The target is a BamD-like domain-containing outer membrane lipoprotein from a Gemmatimonadaceae bacterium. Its site is a mostly helical surface with adjoining loops, where charged and nonpolar side chains lie close together. The binder is a nanobody of 125 residues.

Target sequence: MTRRSVVVGLSILIAGSLAGCAKPPAAEPPGPATATTFANALTAAEARAEAGDYVGADRILADFALKEKGTPEGQEVAFWRAMYMVDPNNKGASMAEAVRALDIYLATPGVKWSRAHAQVLRRTALSVQALRTQQPIRLAAGRDTVFVTREEEIAALRDQLAKANAELERIKKRLADPGR

Starting binder: QVQLQESGGGLVQAGGSLRLSCAASGHTDIIYVMGWFRQAPGKEREFVGAIKVATGRTSYADSVKDRFTISRDNAKNTVYLEMNNLKPEDTAVYYCAASRLAFALKLTPSDVDYWGQGTQVTVSS

Here is the predicted structure of the unmutated complex.
Amino acid sequence: MTRRSVVVGLSILIAGSLAGCAKPPAAEPPGPATATTFANALTAAEARAEAGDYVGADRILADFALKEKGTPEGQEVAFWRAMYMVDPNNKGASMAEAVRALDIYLATPGVKWSRAHAQVLRRTALSVQALRTQQPIRLAAGRDTVFVTREEEIAALRDQLAKANAELERIKKRLADPGR
Amino acid sequence: QVQLQESGGGLVQAGGSLRLSCAASGHTDIIYVMGWFRQAPGKEREFVGAIKVATGRTSYADSVKDRFTISRDNAKNTVYLEMNNLKPEDTAVYYCAASRLAFALKLTPSDVDYWGQGTQVTVSS
Repeated sequence: MTRRSVVVGLSILIAGSLAGCAKPPAAEPPGPATATTFANALTAAEARAEAGDYVGADRILADFALKEKGTPEGQEVAFWRAMYMVDPNNKGASMAEAVRALDIYLATPGVKWSRAHAQVLRRTALSVQALRTQQPIRLAAGRDTVFVTREEEIAALRDQLAKANAELERIKKRLADPGR
Repeated sequence: QVQLQESGGGLVQAGGSLRLSCAASGHTDIIYVMGWFRQAPGKEREFVGAIKVATGRTSYADSVKDRFTISRDNAKNTVYLEMNNLKPEDTAVYYCAASRLAFALKLTPSDVDYWGQGTQVTVSS
């Protein structure tokens, strides 16, 4: 889902760009128009995805990214599209596509409000991809790499995913309601 | 801003083979699906097949399944349509298509964001 945020922040919380009334990074458009349309696109995409319409959600985000090419908000769309790519309810989903989208997001110059989350999501997508191809995987727990039973491996991956989702939900709420 | 350039069309006898190419240039990072449509005279443009850029997974129209193969050269941003056992009813203008949508593989024309100019394929009896 979405949102994002903008924000600088990441870090980000850097300040004055947090509020919808805050001065946007772009010099020409009136005030927060891009931030408002980004929040609206994220909310609309979420509603479509919750209804099971991932193609419609993706169209909304793809159209926003094209219209706002070159803005931080437009760049953040790649992270949000990758969230839908890793969603197990999305029948059109592909972990390889998620990794590709996250690699592009991480490599693109400019402000990245979701860099840390994108790194976690990318690693999660690779682990799921390995499980689906029935390749052995090594789970990294902190700085250690361990080989575990399949049940332990699945449990560890579920925990990683739950933590990433909880963090994404916090960011999503912040983007949807930046003034609260 | 993505441009698609087809090549490889021409005249071929029934039962023959032909290979079309479509090279993508510009901001290709935004393209998730590439494929082919065709349009016979007086008919609507119809889906032929498509391939997902990241995975190579393909989908084909029933009328060409088992005769046509789509492949991709990732290094060249080029997709190919290999057409075998061609029939006169395969005669059409073939269009390369590209989509920014990540989750639709069997494309409709409204799913397509960028079109090539088309290349004529004519299959003589």

Residues are numbered sequentially along each chain, not by an antibody scheme. Every structure and every effect on binding described here comes from computation, not experiment.

The nanobody's CDR3 loop lies along the target helix that carries Asp58, Arg59, Asp63 and Leu66, while CDR1 and CDR2 approach the target's Glu97 and Arg100. Each step makes one edit to the parent sequence, meaning the best design so far.

Can you tell whether D113Y, in CDR3, improves or worsens predicted binding? It improves it in the model, and the variant becomes the parent sequence. The binder's Asp113 forms a salt bridge with the target's Arg59, whereas tyrosine hydrogen-bonds to the target's Asp63 and packs against Leu66. A ring with a polar tip seems to suit this mixed surface, enough to outweigh losing both that bridge and the one from the binder's Arg100 to Asp63.

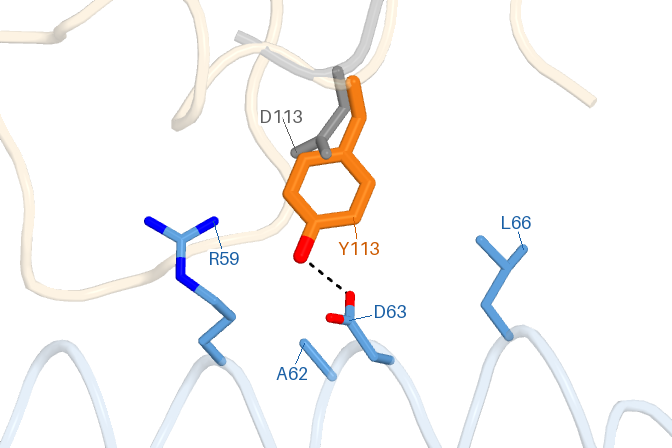
D113Y, with the old side chain in gray, the new one in orange, and the target's Arg59, Ala62, Asp63 and Leu66 in blue. Each close-up shows one of several predicted models, with close polar atoms joined by dashes; only those that persist from model to model count as bonds in the text.

Does A104T, also in CDR3, bring stronger predicted binding than the parent sequence? No, computed binding is about the same, and the edit is left behind. Alanine only grazes the target's Val55, while the larger threonine rests against it. This added contact apparently counts for little.

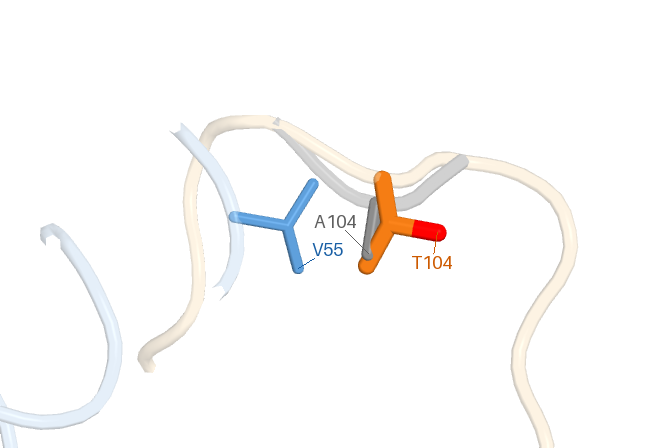
A104T beside the target's Val55.

Does T28I, in CDR1, leave the binder binding better or worse in the model? Neither; predicted binding looks about equal, so Thr28 stays. Both side chains merely brush the target's Arg100, which probably leaves the extra nonpolar bulk with nothing to cover. The binder's Lys52 also stops packing on the target's Glu97, at no evident cost.

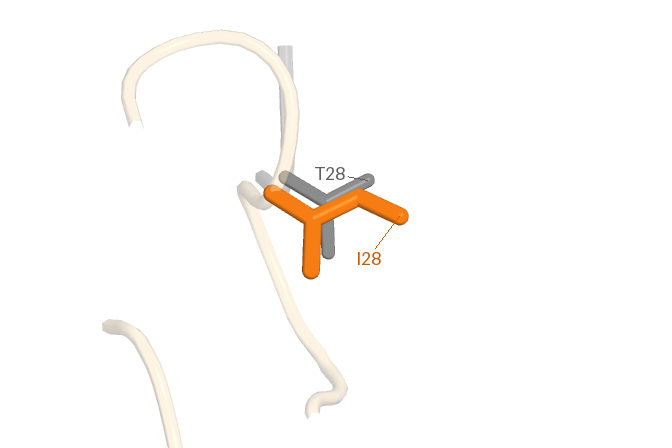
T28I, with no target residue close enough to be drawn.

Does the CDR1 variant Y32I retain, exceed or fall short of the parent sequence's predicted binding? It falls far short in the model and is discarded. The binder's Tyr32 lies against the target's Met85, but with isoleucine the complex cannot be placed reliably, so there are no new contacts to read. Possibly a shorter side chain that branches next to the backbone fits this spot poorly.

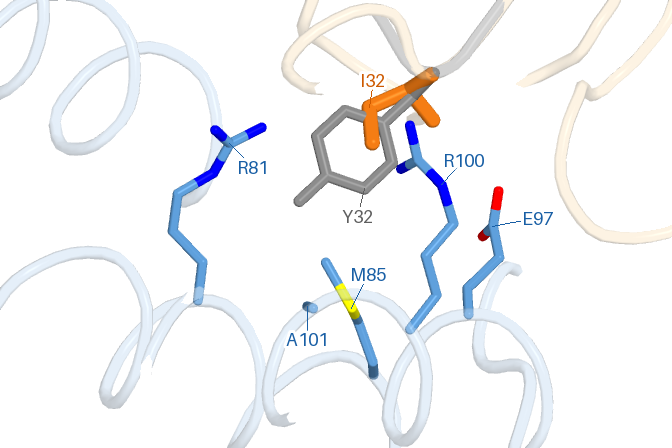
Y32I laid onto the earlier design's pose, with the target's Arg81, Met85, Glu97, Arg100 and Ala101.

Can you tell whether R100K, in the binder's CDR3, helps or harms? It worsens predicted binding, so the parent sequence stands. Arginine packs on the target's Leu66, and its backbone hydrogen-bonds to Arg81. Lysine keeps that bond, gains a salt bridge to the target's Asp63, and both packs on Ala62 and bonds to its backbone, but it leaves Leu66. Covering that leucine may matter more than adding polar links, which must compete with water.

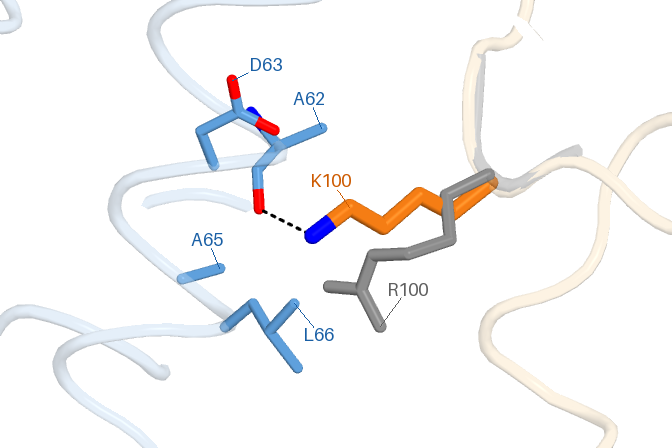
R100K among the target's Ala62, Asp63, Ala65 and Leu66.

Does L101G, next along CDR3, bring stronger binding in the model? No, predicted binding weakens, and Leu101 is kept. Leucine leans on the target's Arg59, whereas glycine, with no side chain, only skims Asp58 and Arg81. The binder's Tyr113 also loses its hydrogen bond to the target's Asp63. Elsewhere, the binder's Arg100 regains its bridge to Asp63, and its Phe103 and Ala104 pick up packing. These gains seem not to repay the missing side chain and a presumably floppier loop.

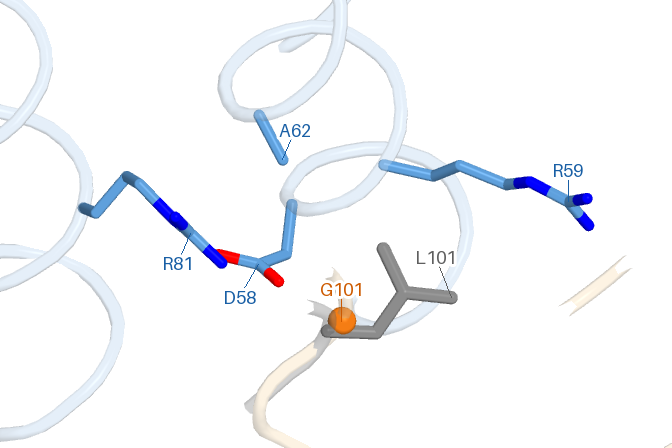
L101G with the target's Asp58, Arg59, Ala62 and Arg81.

Does T55G, in CDR2, leave predicted binding better or worse? Neither; the two look about equal in the model, and the edit is not adopted. Threonine sits at the fringe of the target's Ser94, Ala96 and Glu97, and glycine just brushes Ala96. The binder's Val53 and Ala54 gain packing on the target's Arg100, and Ala54 on Ala96 too, while its Phe103 slips off the target's Gly92. These shifts may roughly cancel.

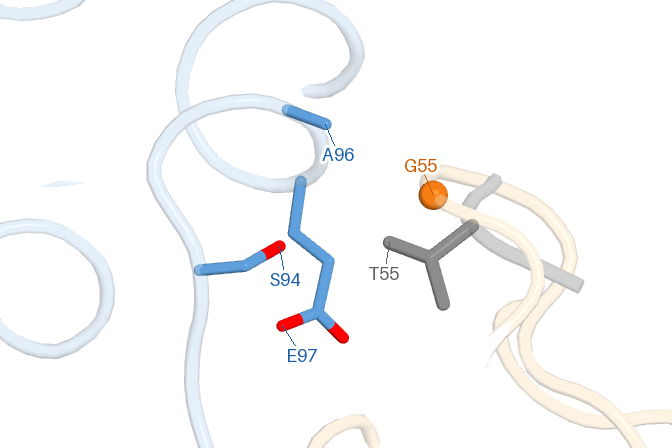
T55G near the target's Ser94, Ala96 and Glu97.

Does the CDR1 variant D29E retain, exceed or fall short of the parent sequence's computed binding? It retains the predicted binding, and Asp29 stays. Either acid packs on the target's Ile104 and makes a backbone hydrogen bond to its Arg100, a bond that needs no particular side-chain length. The binder's Lys52 again loses its packing on the target's Glu97 without apparent harm.

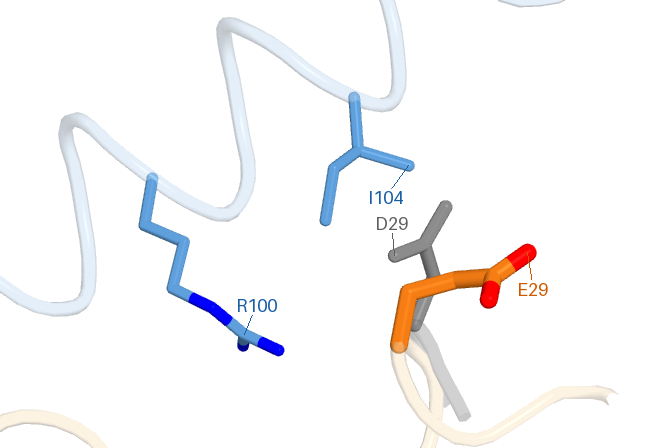
D29E beside the target's Arg100 and Ile104.

Can you tell whether R100L, in the binder's CDR3, improves or worsens modelled binding? It is predicted to improve it, and joins D113Y in the parent sequence. Leucine keeps the arginine's packing on the target's Leu66 and its backbone hydrogen bond to Arg81, so the contacts alone do not explain the gain. Plausibly, leucine covers the same nonpolar patch without bringing a positive charge near the target's Arg59. That reading also fits lysine, which keeps the charge and loses the packing.

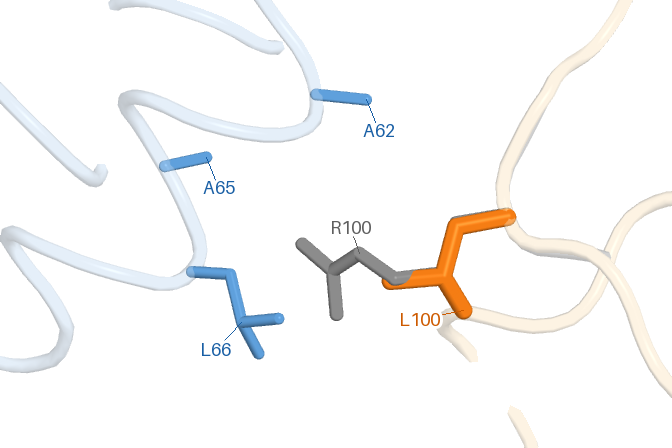
R100L with the target's Ala62, Ala65 and Leu66.

Does T55A, in CDR2, bring stronger predicted binding? No, it matches the parent sequence in the model and is set aside. Alanine settles against the target's Glu97, which threonine only grazes, and the binder's Ala54 gains contact with the target's Arg100. With threonine, glycine and alanine all faring alike, this position seems to ask little of its side chain.

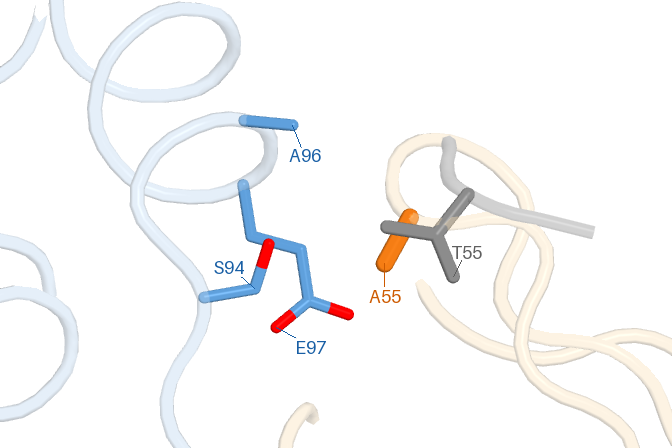
T55A near the target's Ser94, Ala96 and Glu97.

Does A54V, one position earlier in CDR2, leave the binder better or worse off? Better: predicted binding strengthens, and the edit enters the parent sequence. Alanine packs only on the target's Glu97, while valine also reaches Ala96 and Arg100. Glutamate and arginine carry hydrocarbon stems beneath their charged tips, and valine probably gains by nestling against these and the neighboring alanine.

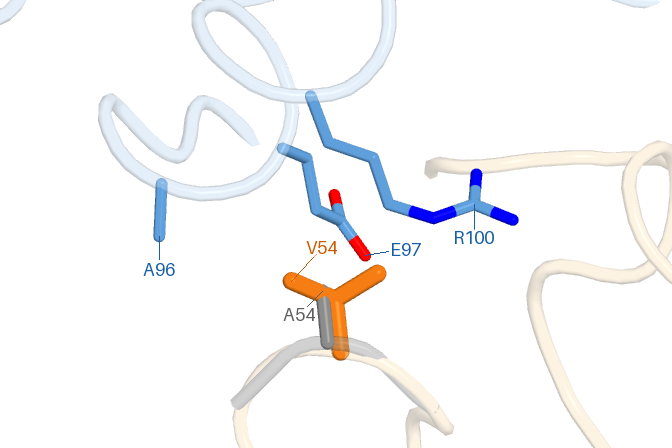
A54V against the target's Ala96, Glu97 and Arg100.

Does the CDR3 variant F103Y retain, exceed or fall short of the parent sequence's modelled binding? It is predicted to fall short, so Phe103 remains. Phenylalanine sits among the target's Tyr54, Asp58, Tyr84, Met85 and Gly92. Tyrosine adds packing on the target's Val55 and Asn90, plus a hydrogen bond to Asn90, but loses Tyr84. The hydroxyl may shift the ring out of its best seat, or cost more to bury than its bond returns.

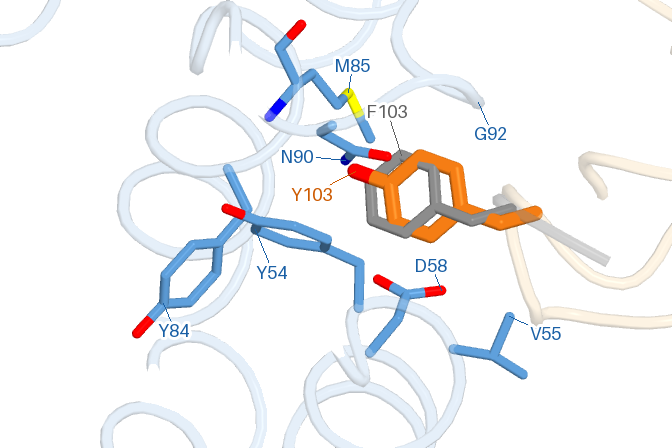
F103Y among the target's Tyr54, Val55, Asp58, Tyr84, Met85, Asn90 and Gly92.

Can you tell whether D29T, in CDR1, improves or worsens predicted binding? Neither; it looks neutral in the model and is not carried forward. In the current parent sequence, Asp29 has both a backbone hydrogen bond and a salt bridge to the target's Arg100. Threonine keeps only the backbone bond, which suggests that the charge pair adds little.

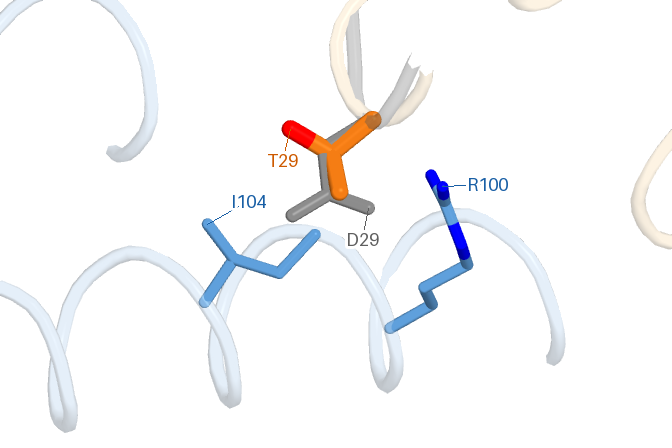
D29T, with the old binder laid onto the new pose, beside the target's Arg100 and Ile104.

Does Y114M, at the end of CDR3, bring stronger computed binding? No, predicted binding weakens, and the tyrosine is kept. Tyr114 has only glancing contact with the target's Leu66, and methionine makes no lasting contact at all. However, the binder's Tyr113 loses its hydrogen bond and packing with the target's Asp63, although its Phe103 gains the target's Val55. Tyr114 may therefore work indirectly, by holding its neighbor in place.

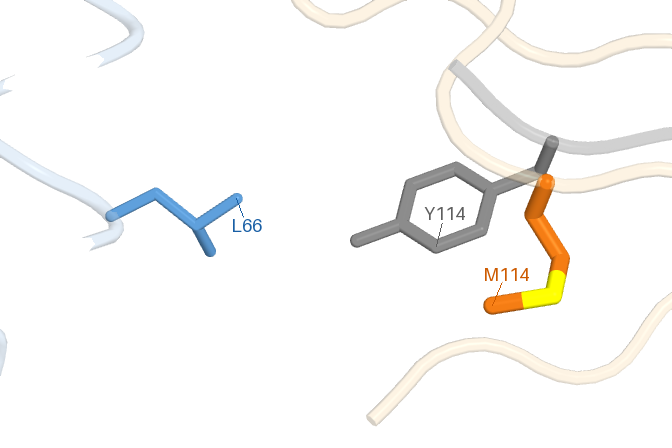
Y114M near the target's Leu66.

Does V54I, in CDR2, leave modelled binding better or worse? Neither; predicted binding is about equal, so valine stays. Isoleucine covers the same Ala96, Glu97 and Arg100 of the target, and the binder's Thr55 now packs on Glu97. Valine seems already to fill the useful space, so an extra carbon is tolerated without reward.

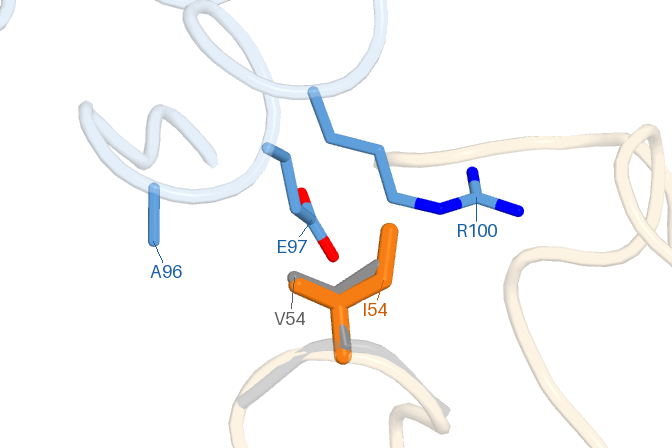
V54I against the target's Ala96, Glu97 and Arg100.

Does the CDR1 variant Y32M retain, exceed or fall short of the parent sequence's computed binding? It is predicted to retain it, and the parent sequence is unchanged. Tyrosine packs on the target's Arg81 and Met85, whereas methionine lies against Glu97 instead. A ring thus appears dispensable, and a flexible, unbranched chain may find an alternative fit that isoleucine cannot.

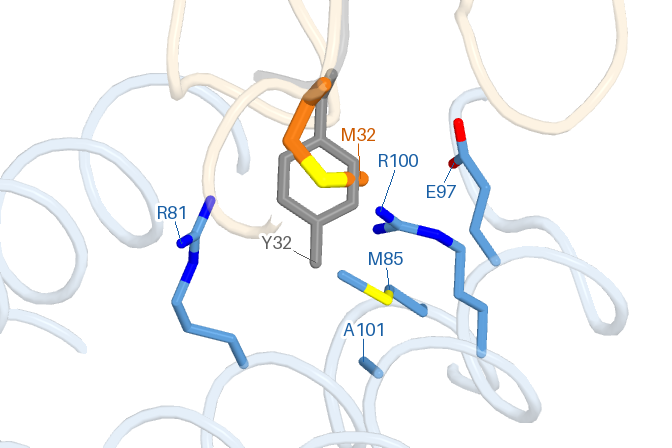
Y32M with the target's Arg81, Met85, Glu97, Arg100 and Ala101.

The best design overall carries D113Y, R100L and A54V. It is predicted to bind far better than the starting binder, and its interface is modelled with confidence.

Final binder: QVQLQESGGGLVQAGGSLRLSCAASGHTDIIYVMGWFRQAPGKEREFVGAIKVVTGRTSYADSVKDRFTISRDNAKNTVYLEMNNLKPEDTAVYYCAASLLAFALKLTPSDVYYWGQGTQVTVSS

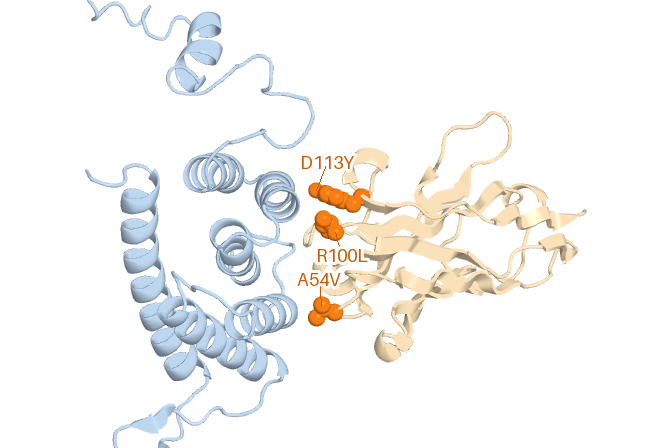
The whole final complex, with the target in pale blue, the binder in pale orange, and the side chains that differ from the start as orange spheres.

For this target, the predictions favor an interface carried largely by nonpolar and aromatic side chains in CDR3. The binder's position 100 does best with leucine against the target's Leu66, position 101 with leucine on Arg59, and position 103 with phenylalanine beside Tyr54, Tyr84 and Met85. Tyrosine at binder position 113 serves both the target's Asp63 and Leu66, apparently with support from the binder's Tyr114. Outside CDR3, position 54 favors valine or isoleucine, and position 32 accepts tyrosine or methionine.

Polar links surround this packing, including backbone hydrogen bonds from binder positions 29, 100 and 102, and salt bridges from the binder's Lys52 and Asp111 to the target's Glu97 and Arg59, respectively. Binder positions 28, 29, 55 and 104 tolerate the substitutions tried.

The predictions argue against isoleucine at binder position 32, a positive charge at 100, glycine at 101, a hydroxyl on the ring at 103 and methionine at 114. More broadly, they discourage giving up well-seated packing for an extra hydrogen bond or salt bridge.